The target was a DUF3892 domain-containing protein from Commensalibacter.

Target sequence: MEYFMMNKWVDYVITEVRYNNERSHIVAFKCWRHIGAELIGPDIRSRADIINAIDNENLVFITEYKGEDGKWEKGGDVGIVMVGNEKFLRTDANPETRDNLGNLPEL

Starting nanobody, numbered sequentially along the chain: QVQLQESGGGLVQAGGSLRLSCVASGRSISNFLMVWFRQAPGKERKFVAAIFRTKTLYAESVKGRFTISRDNAKNTVHLQMNSLKPEDTAVYYCHSYSFKTFDEYWGKGTQVTVSS

The two are predicted to dock like this:
């Protein structure tokens, strides 16, 4: 079921990422603040900043990407999946031991 | 885990009011998206209202008549339904979603019947 309300709750949008060498963790995030109908930024944020914003500040992050027509499309909600004692940033609930925000362009 | 239990449904005359409650147990729902859906016989489940933190959203068909609210101390979400119409007749379901963990939960529903 499509929740037409998805964008009402969004605080930030992530559009690009940079992985570490092992590609297990994202180390930098290109983020945009979502205010009204506009995106403000970008700012480059660290993994620790994103985790803190989600876990402690309860901010809602989504991903967006450019489709083949050049228009922005919504990816997914960005959450934290626990595997053992480790936190991973993902757009799905799969308990893999790596970050994965989809096929975003790399910084 | 979260368990959701709806109450407050019943039979009411058109123009009347009902107040639905959804009590959550297991975890605090203060940081969950809480949603009311409804499903009339033979129809798809439809969005009614949602609340996340202090922000609310309503289906156009219920704006001005229904109010969603949250009581975090009681881990409860309410739906105040005023000026009820026969077309509001449905089973009303409480739904919760965590943006953080992707967890979702559904209540079993409560019947609302609005007579002419």
């Amino acid at each position: 079921m499509e929740y037409f309300m998805m964008n009402k709750w969004v605080d930030y949008v992530i559009t690009e990422v940079r992985y570490n060498n092992e590609r297990s963790h994202i180390v930098a995030f290109k983020c945009w603040r979502h205010i009204g109908a506009e995106l403000i930024g970008p700012d480059i944020r660290s993994r620790a900043d994103i985790i803190n914003a989600i876990d402690n500040e309860n901010l809602v992050f989504i991903t967006e990407y450019k489709g083949e027509d050049g228009k922005w499309e919504k990816g997914g909600d960005v959450g934290i999946v626990m595997v053992g004692n480790e936190k991973f940033l993902r757009t799905d609930a799969n308990p893999e031991t790596r970050d994965n925000l989809g096929n975003l362009p790399e910084l | 885990q979260v368990q959701l239990q709806e109450s407050g449904g019943g039979l009411v005359q058109a123009g009347g009011s009902l107040r639905l409650s959804c009590v959550a147990s297991g975890r605090s729902i203060s940081n969950f998206l809480m949603v009311w859906f409804r499903q009339a016989p033979g129809k798809e489940r439809k969005f009614v209202a949602a609340i996340f933190r202090t922000k609310t959203l309503y289906a156009e068909s219920v704006k001005g008549r229904f109010t969603i609210s949250r009581d975090n101390a009681k881990n409860t979400v309410h739906l105040q339904m005023n000026s009820l119409k026969p077309e509001d007749t449905a089973v009303y379901y409480c739904h919760s979603y965590s943006f953080k963990t992707f967890d979702e939960y559904w209540g079993k529903g409560t019947q609302v019947t609005v007579s002419s």

All structures and binding effects were computed, not measured.

## Round 1: position 55

The edit was tyrosine in place of Lys55, a CDR2 residue that lay against target Trp9. Set against the starting design, the variant was predicted to be the superior binder and became the current lead. Tyr55 kept the contact, and binder Phe102 additionally reached target Val81. An aromatic ring may have suited the tryptophan surface, although the contacts changed too little to establish this.

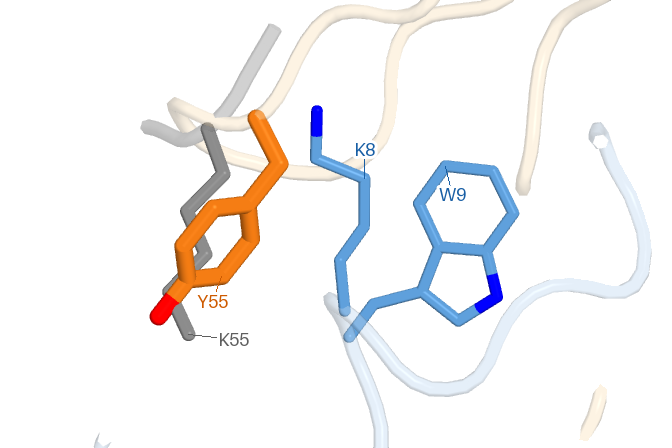
Tyrosine in place of Lys55 near target Lys8 and Trp9, with the old side chain gray, the new one orange and target residues blue. These views use one predicted model apiece and draw its polar contacts as dashes; only those that persist from model to model count as bonds in the text.

## Round 2: positions 31, 52, 56 and 101

Valine was put in place of Asn31, leucine of Phe52, arginine of Thr56 and histidine of Thr101. On the target, Asn31 had touched Asn58, Phe52 had covered Trp9 and Val60, Thr56 had made a backbone hydrogen bond to Lys8, and Thr101 had grazed Ile80.

Together the edits disfavored predicted binding and were discarded. Val31 and His101 behaved like their predecessors, but Leu52 fell short of Val60, Arg56 lost the hydrogen bond, and binder Phe102 left Val81. These losses plausibly loosened the fit.

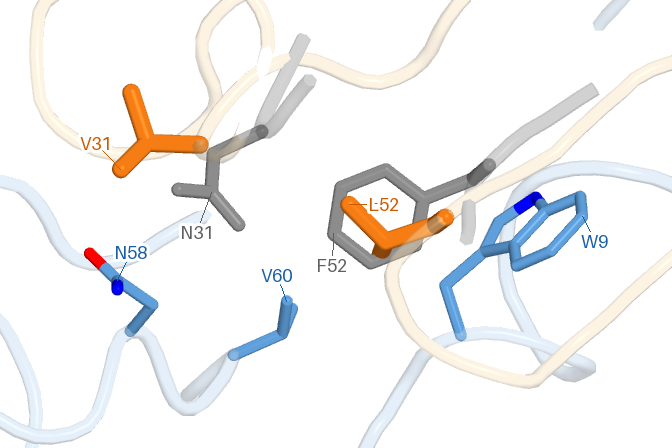
Leucine in place of Phe52 and valine in place of Asn31, with target Trp9, Asn58 and Val60.

## Round 3: positions 53, 55 and 104

Tyrosine was introduced in place of Arg53, lysine of Tyr55 and glutamine of Glu104. Arg53 had formed a salt bridge with target Asp11 and both touched and hydrogen-bonded to target Asn58. Tyr55 had rested on target Trp9, while Glu104 had no stable partner.

Predicted binding was better than that of the current lead, which the variant replaced. Tyr53 retained only the packing on Asn58, Lys55 returned to Trp9, and Gln104 remained free. Binder Asn31 and Lys100 loosened from Asn58, but His95 gained packing and a hydrogen bond with target Tyr3, which perhaps compensated. Neither the Asp11 salt bridge nor Tyr55 was evidently indispensable.

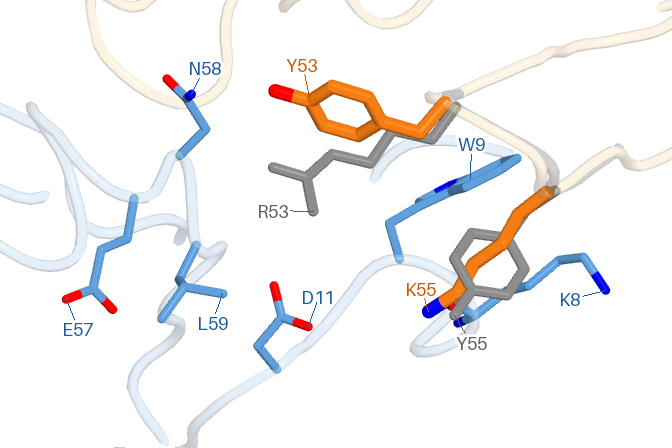
Tyrosine in place of Arg53 and lysine in place of Tyr55, with target Trp9, Asp11 and Asn58.

## Round 4: positions 33, 55, 97 and 99

Serine was put in place of Leu33 and Lys55, and tryptophan in place of Tyr97 and Phe99. Leu33, Lys55 and Phe99 had surrounded target Trp9, with Leu33 also reaching Tyr3, and Phe99 reaching Val60 and Asp77. Tyr97 had touched target Phe4 and hydrogen-bonded to Asp77.

Relative to the current lead, the predicted interaction was far weaker, and the edits were dropped. No reliable binding arrangement emerged. The serines may have uncovered Trp9, or the tryptophans crowded CDR3.

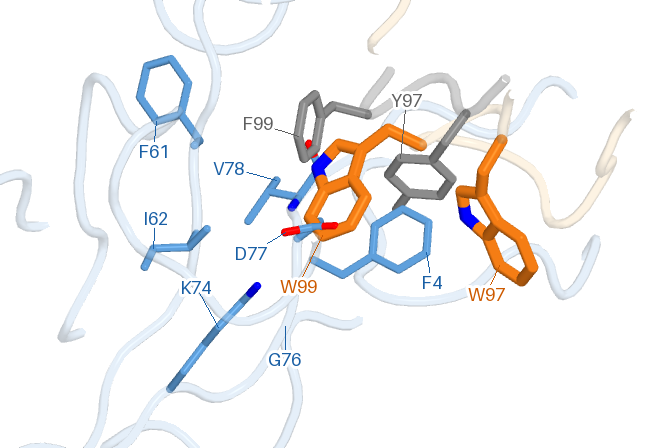
Tryptophan in place of Tyr97 and Phe99, overlaid on the earlier pose, with target Phe4 and Asp77.

## Round 5: position 102

The sole edit was threonine in place of Phe102, whose ring lay across the target's strand residues Asp77 and Gly79 and its loop from Thr91 to Ala93. Compared with the current lead, the variant was predicted to be greatly inferior and was rejected. It could not be positioned with confidence. Because glycine leaves the backbone exposed, this patch probably suited a broad, flat ring that threonine could not imitate.

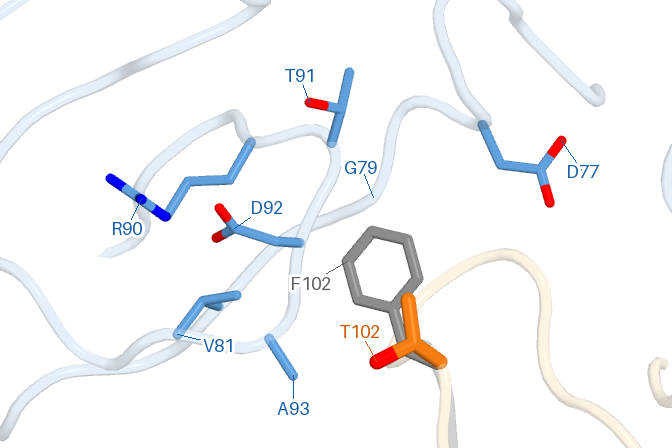
Threonine in place of Phe102, overlaid on the earlier pose, with target Asp77, Gly79 and Thr91 to Ala93.

## Round 6: positions 31, 50, 57 and 100

Leucine went in place of Asn31 and Ala50, tyrosine of Leu57 and glycine of Lys100. On the target, Asn31 had brushed Asn58, Ala50 had touched Trp9, and Leu57 had met Met6, Lys8 and Trp9. Lys100 had lain on Ile54, formed a salt bridge and hydrogen bond with Asp55, and paired backbones with Ile80.

The edits strongly disfavored modelled binding and were set aside. The complex was left uncertain, perhaps because glycine removed the charge pair and made CDR3 more flexible, or because added bulk crowded Trp9.

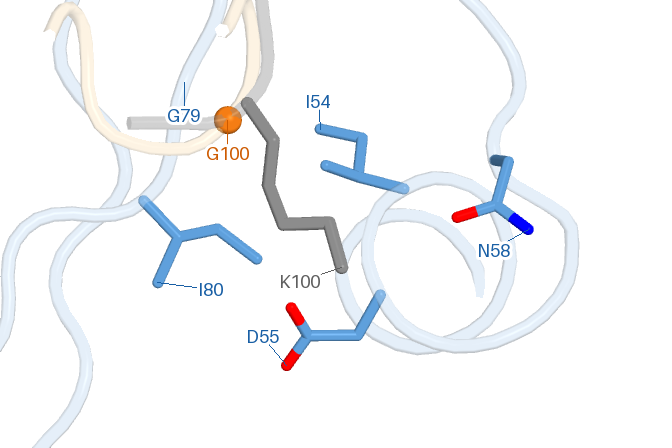
Glycine in place of Lys100, overlaid on the earlier pose, with target Ile54, Asp55 and Ile80.

## Round 7: positions 32, 52, 57 and 99

Tyrosine was put in place of Phe32, arginine of Phe52, aspartate of Leu57 and histidine of Phe99. Phe32 had no lasting contact. The others had all touched target Trp9, both phenylalanines also meeting Val60, Phe99 meeting Asp77, and Leu57 meeting Met6 and Lys8.

Binding was predicted to be better than that of the current lead, and all the edits were carried forward. Arg52 lay on Trp9 and hydrogen-bonded to the backbone of target Asn58. Asp57 packed against target Tyr3, Lys8 and Trp9 and hydrogen-bonded to Tyr3. His99 kept Val60 and bonded to the backbone of target Phe4, while Tyr32 stayed free.

Elsewhere, binder Ala50 gained Tyr3 as His95 lost it, Tyr53 bonded to Asn58, and Gln104 reached Phe4. Adding hydrogen bonds while preserving much of the packing probably helped, though no single edit could be credited.

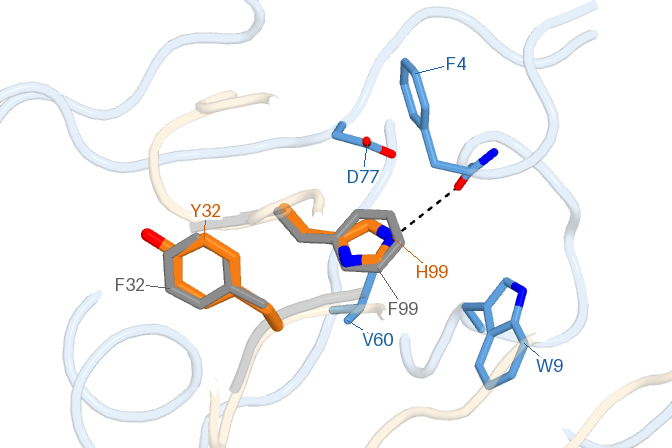
Histidine in place of Phe99 and tyrosine in place of Phe32, with target Phe4, Trp9, Val60 and Asp77.

## Round 8: positions 52, 99 and 104

Tyrosine was introduced in place of Arg52, phenylalanine of His99 and glutamate of Gln104. Arg52 had engaged target Trp9 and Asn58, His99 target Phe4 and Val60, and Gln104 target Phe4.

The predicted interaction was weaker than in the current lead, which was retained. Tyr52 preserved the arginine's contacts and added Val60, Phe99 regained Trp9 and target Asp77, and binder Lys55 paired with target Asp11. However, binder positions 33, 99 and 104 all lost Phe4, Ala50 lost target Tyr3, and Asn31 lost its bond to Asn58. The weakened hold on the target's N-terminal helix may have outweighed the gains.

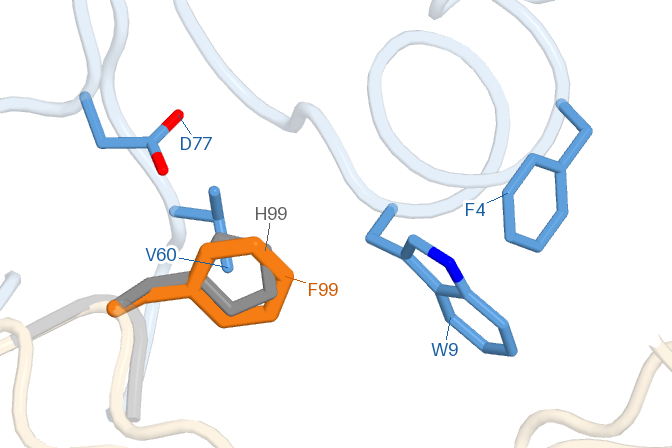
Phenylalanine in place of His99, with target Phe4, Trp9, Val60 and Asp77.

## Round 9: positions 33, 50, 56 and 101

Tyrosine went in place of Leu33 and Thr101, isoleucine of Ala50 and methionine of Thr56. Leu33 and Ala50 had met target Tyr3 and Trp9, with Leu33 also on Phe4. Thr56 had made its backbone bond to target Lys8, and Thr101 had skimmed target Ala93.

Against the current lead, the variant's computed binding was far inferior, and it was discarded. No dependable pose was found; larger residues at 33 and 50 may have overfilled the space beside the target's aromatic rings.

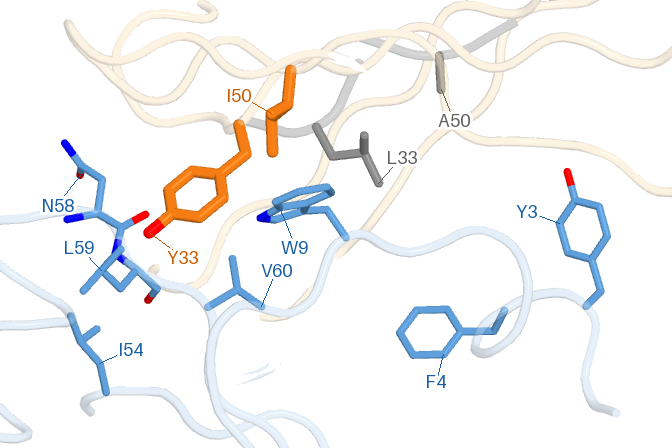
Tyrosine in place of Leu33 and isoleucine in place of Ala50, with target Tyr3, Phe4 and Trp9.

## Round 10: positions 53, 100 and 102

Asparagine was put in place of Tyr53, glycine of Lys100 and histidine of Phe102. Tyr53 had held target Asn58, Lys100 target Ile54, Asp55 and Ile80, and Phe102 the patch around target Gly79.

These edits heavily disfavored predicted binding and were not kept. The pose was unresolved, plausibly because neighboring CDR3 anchors were altered together.

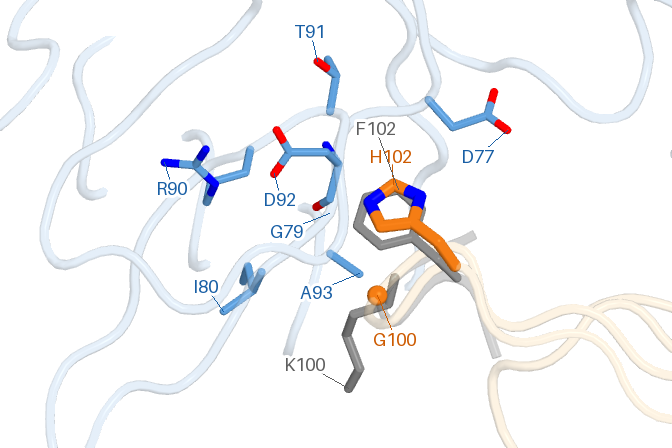
Histidine in place of Phe102 and glycine in place of Lys100, with target Asp77, Gly79, Ile80 and Asp92.

## Round 11: positions 52, 57 and 95

Lysine was introduced in place of Arg52, phenylalanine of Asp57 and tyrosine of His95. On the target, Arg52 had engaged Trp9 and Asn58, Asp57 had met Tyr3, Lys8 and Trp9, and His95 had only grazed Phe4.

Modelled binding was much worse than that of the current lead, which stood. No trustworthy complex resulted. Phenylalanine could not reproduce the aspartate's hydrogen bond to Tyr3, and the new rings may have crowded that helix.

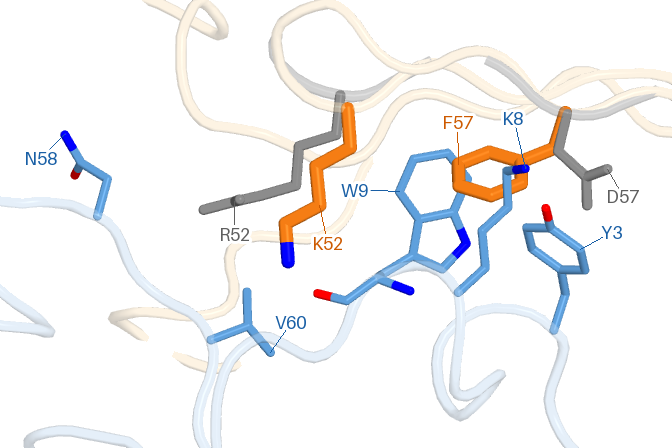
Lysine in place of Arg52 and phenylalanine in place of Asp57, overlaid on the earlier pose, with target Tyr3, Trp9 and Asn58.

## Round 12: positions 33, 55 and 102

Proline went in place of Leu33, phenylalanine of Lys55 and tyrosine of Phe102. The first two positions had contacted target Trp9, Leu33 also touching Tyr3 and Phe4, while Phe102 had covered the target's Gly79 patch.

The expected interaction was far weaker than the current lead's, and the variant, lacking a credible pose, was dropped. Since position 55 had accepted a ring earlier, backbone strain from proline or a poorly accommodated tyrosine hydroxyl seemed likelier causes.

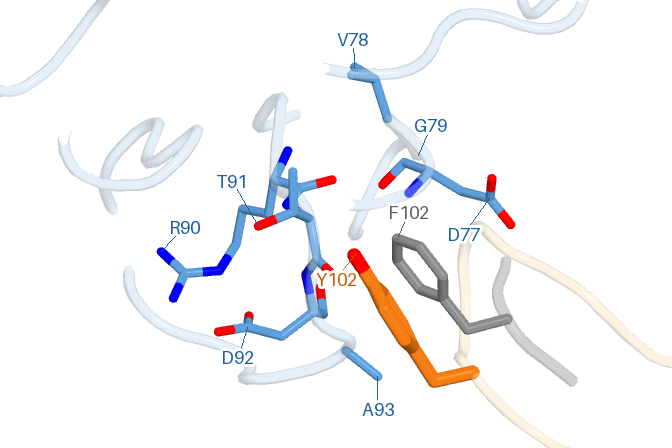
Tyrosine in place of Phe102, overlaid on the earlier pose, with target Asp77, Gly79 and Thr91 to Ala93.

## Round 13: positions 53, 97 and 102

Lysine was put in place of Tyr53, histidine of Tyr97 and leucine of Phe102. Their respective target partners had been Asn58, Phe4 with Asp77, and the Gly79 patch.

Measured against the current lead in the prediction, the variant was markedly inferior and was rejected. Its placement was uncertain. Leucine offered no flat face, and histidine may have been too short to reach Asp77.

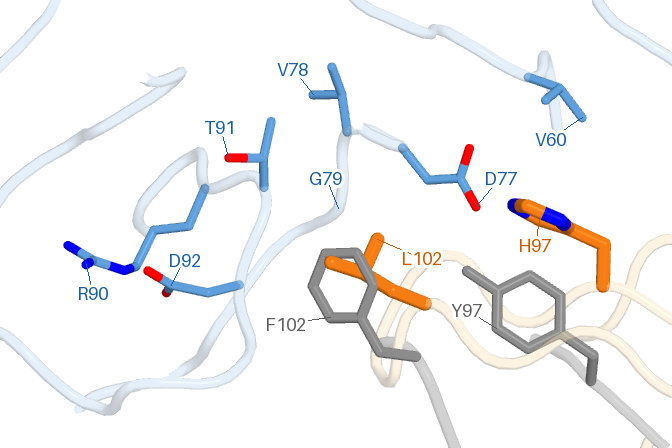
Leucine in place of Phe102 and histidine in place of Tyr97, with target Asp77, Gly79 and Thr91.

## Round 14: positions 35, 52, 99 and 102

Tyrosine was introduced in place of Val35, methionine of Arg52, phenylalanine of His99 and glutamine of Phe102. On the target, Val35 had touched Tyr3, Arg52 had held Trp9 and Asn58, His99 had met Phe4 and Val60, and Phe102 had covered Gly79 and its surroundings.

The combination strongly disfavored computed binding and was abandoned. No convincing pose remained. Phe99 had been compatible with a defined complex before, so suspicion fell mainly on the other edits, especially loss of the ring at 102.

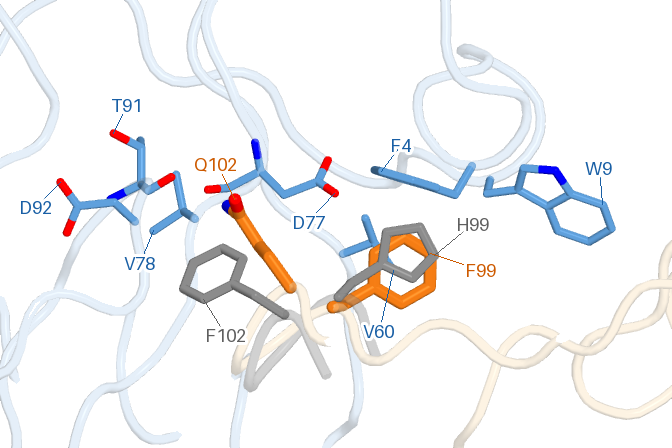
Phenylalanine in place of His99 and glutamine in place of Phe102, overlaid on the earlier pose, with target Phe4, Val60 and Asp77.

## Round 15: positions 31, 33, 52 and 102

Leucine went in place of Asn31, lysine of Leu33, isoleucine of Arg52 and asparagine of Phe102. Asn31 and Arg52 had hydrogen-bonded to target Asn58, Leu33 had sat among target Tyr3, Phe4 and Trp9, and Phe102 had occupied the Gly79 patch.

Predicted binding was far worse than that of the current lead, and nothing was retained. The binder had no assured position, perhaps because polar groups replaced nonpolar packing while nonpolar groups replaced hydrogen-bonding ones.

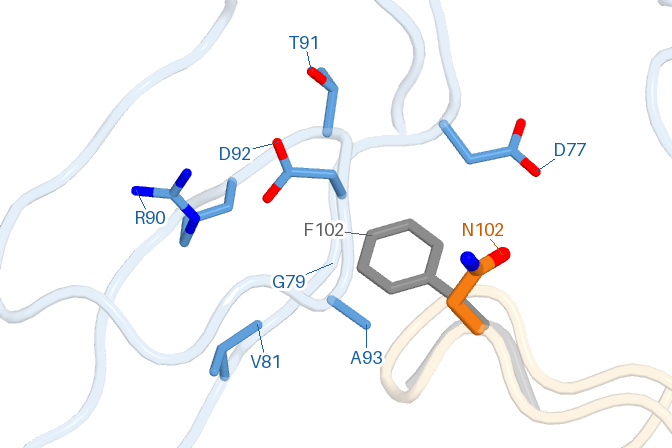
Asparagine in place of Phe102, overlaid on the earlier pose, with target Asp77, Gly79 and Thr91 to Ala93.

## Round 16: positions 99, 100 and 102

Leucine was put in place of His99, histidine of Lys100 and threonine of Phe102. This stretch of CDR3 had engaged target Phe4, Val60, Ile54, Asp55, Ile80 and the Gly79 patch.

Relative to the current lead, the modelled interaction was much weaker, and the edits were discarded. The pose was again indeterminate. Thr102 alone had done as much in an earlier lead, so little could be inferred about the other edits.

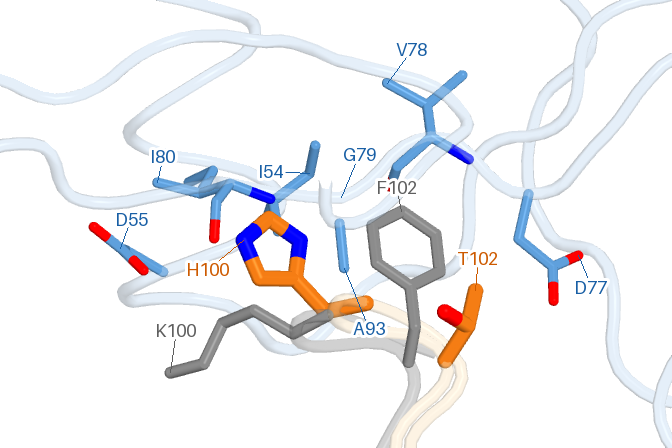
Histidine in place of Lys100 and threonine in place of Phe102, overlaid on the earlier pose, with target Asp55, Gly79 and Ile80.

## Round 17: position 99

The only edit was glutamate in place of His99, which had touched target Val60 and hydrogen-bonded to the backbone of target Phe4. Set against the current lead, the variant was predicted to be far inferior and was rejected. No secure pose was obtained. Whereas phenylalanine and histidine had both fitted here, glutamate probably placed an unfavorable negative charge between a nonpolar surface and target Asp77.

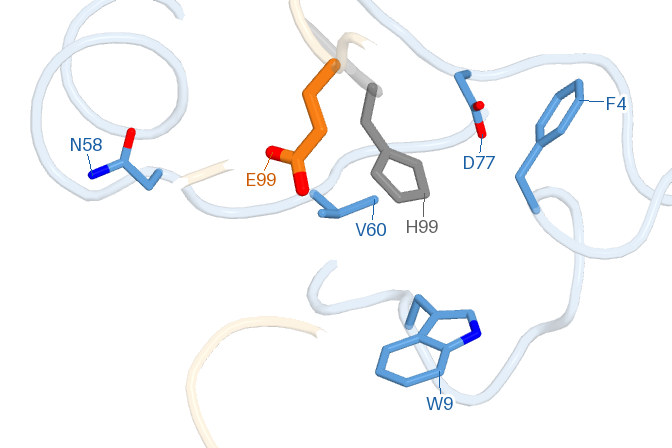
Glutamate in place of His99, overlaid on the earlier pose, with target Phe4, Val60 and Asp77.

## Round 18: positions 31, 53, 57 and 97

Phenylalanine was introduced in place of Asn31, tryptophan of Tyr53, leucine of Asp57 and alanine of Tyr97. On the target, Asn31 and Tyr53 had hydrogen-bonded to Asn58, Asp57 to Tyr3, and Tyr97 to Asp77.

The edits greatly disfavored predicted binding and were not adopted. The nanobody shifted to a different pose, with Phe31 on the patch formerly occupied by Phe102, Trp53 on target Gly79 and Ile80, and Leu57 and Ala97 without stable partners. The patch apparently attracted another ring, but this did not make up for the original interface.

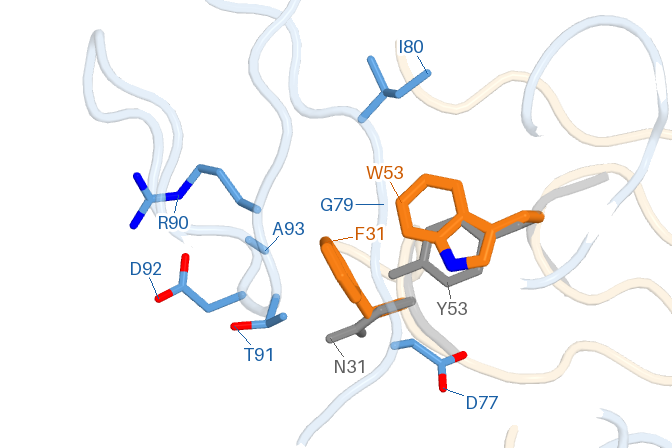
Phenylalanine in place of Asn31 and tryptophan in place of Tyr53, with the old binder overlaid on the new pose beside target Gly79, Ile80 and Thr91.

## The resulting design and its interface

The best design overall came from round 7. It differed from the start by Tyr32, Arg52, Tyr53, Asp57, His99 and Gln104, and was predicted to bind far better, through a confidently modelled interface.

Final sequence: QVQLQESGGGLVQAGGSLRLSCVASGRSISNYLMVWFRQAPGKERKFVAAIRYTKTDYAESVKGRFTISRDNAKNTVHLQMNSLKPEDTAVYYCHSYSHKTFDQYWGKGTQVTVSS

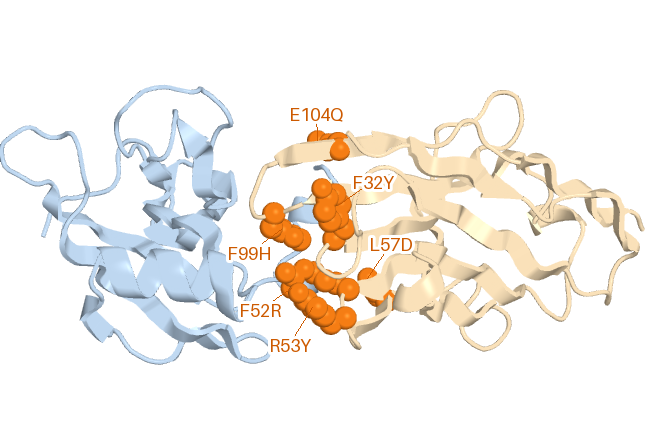
The final complex, with the target pale blue, the binder pale orange and side chains differing from the start as orange spheres.

The predictions favored a binder that enclosed the target's Tyr3, Phe4 and Trp9 with compact nonpolar residues, notably Leu33, Val35 and Ala50, supported by framework Phe37 and Phe47. Around these they favored side chains combining packing with hydrogen bonding: Asn31, Arg52 and Tyr53 toward target Asn58, Asp57 toward target Tyr3, and Tyr97 toward target Asp77. Binder Lys100 supplied a long, positive side chain for target Ile54 and Asp55. These preferences rested largely on combined edits.

The firmest evidence concerned CDR3, where the predictions favored phenylalanine at 102 over the target's Gly79 patch and a ring, histidine in the best design, at 99. They argued against a small polar residue at 102 or a negative charge at 99 and, less directly, against glycine at 100 or extra bulk at 33 and 50.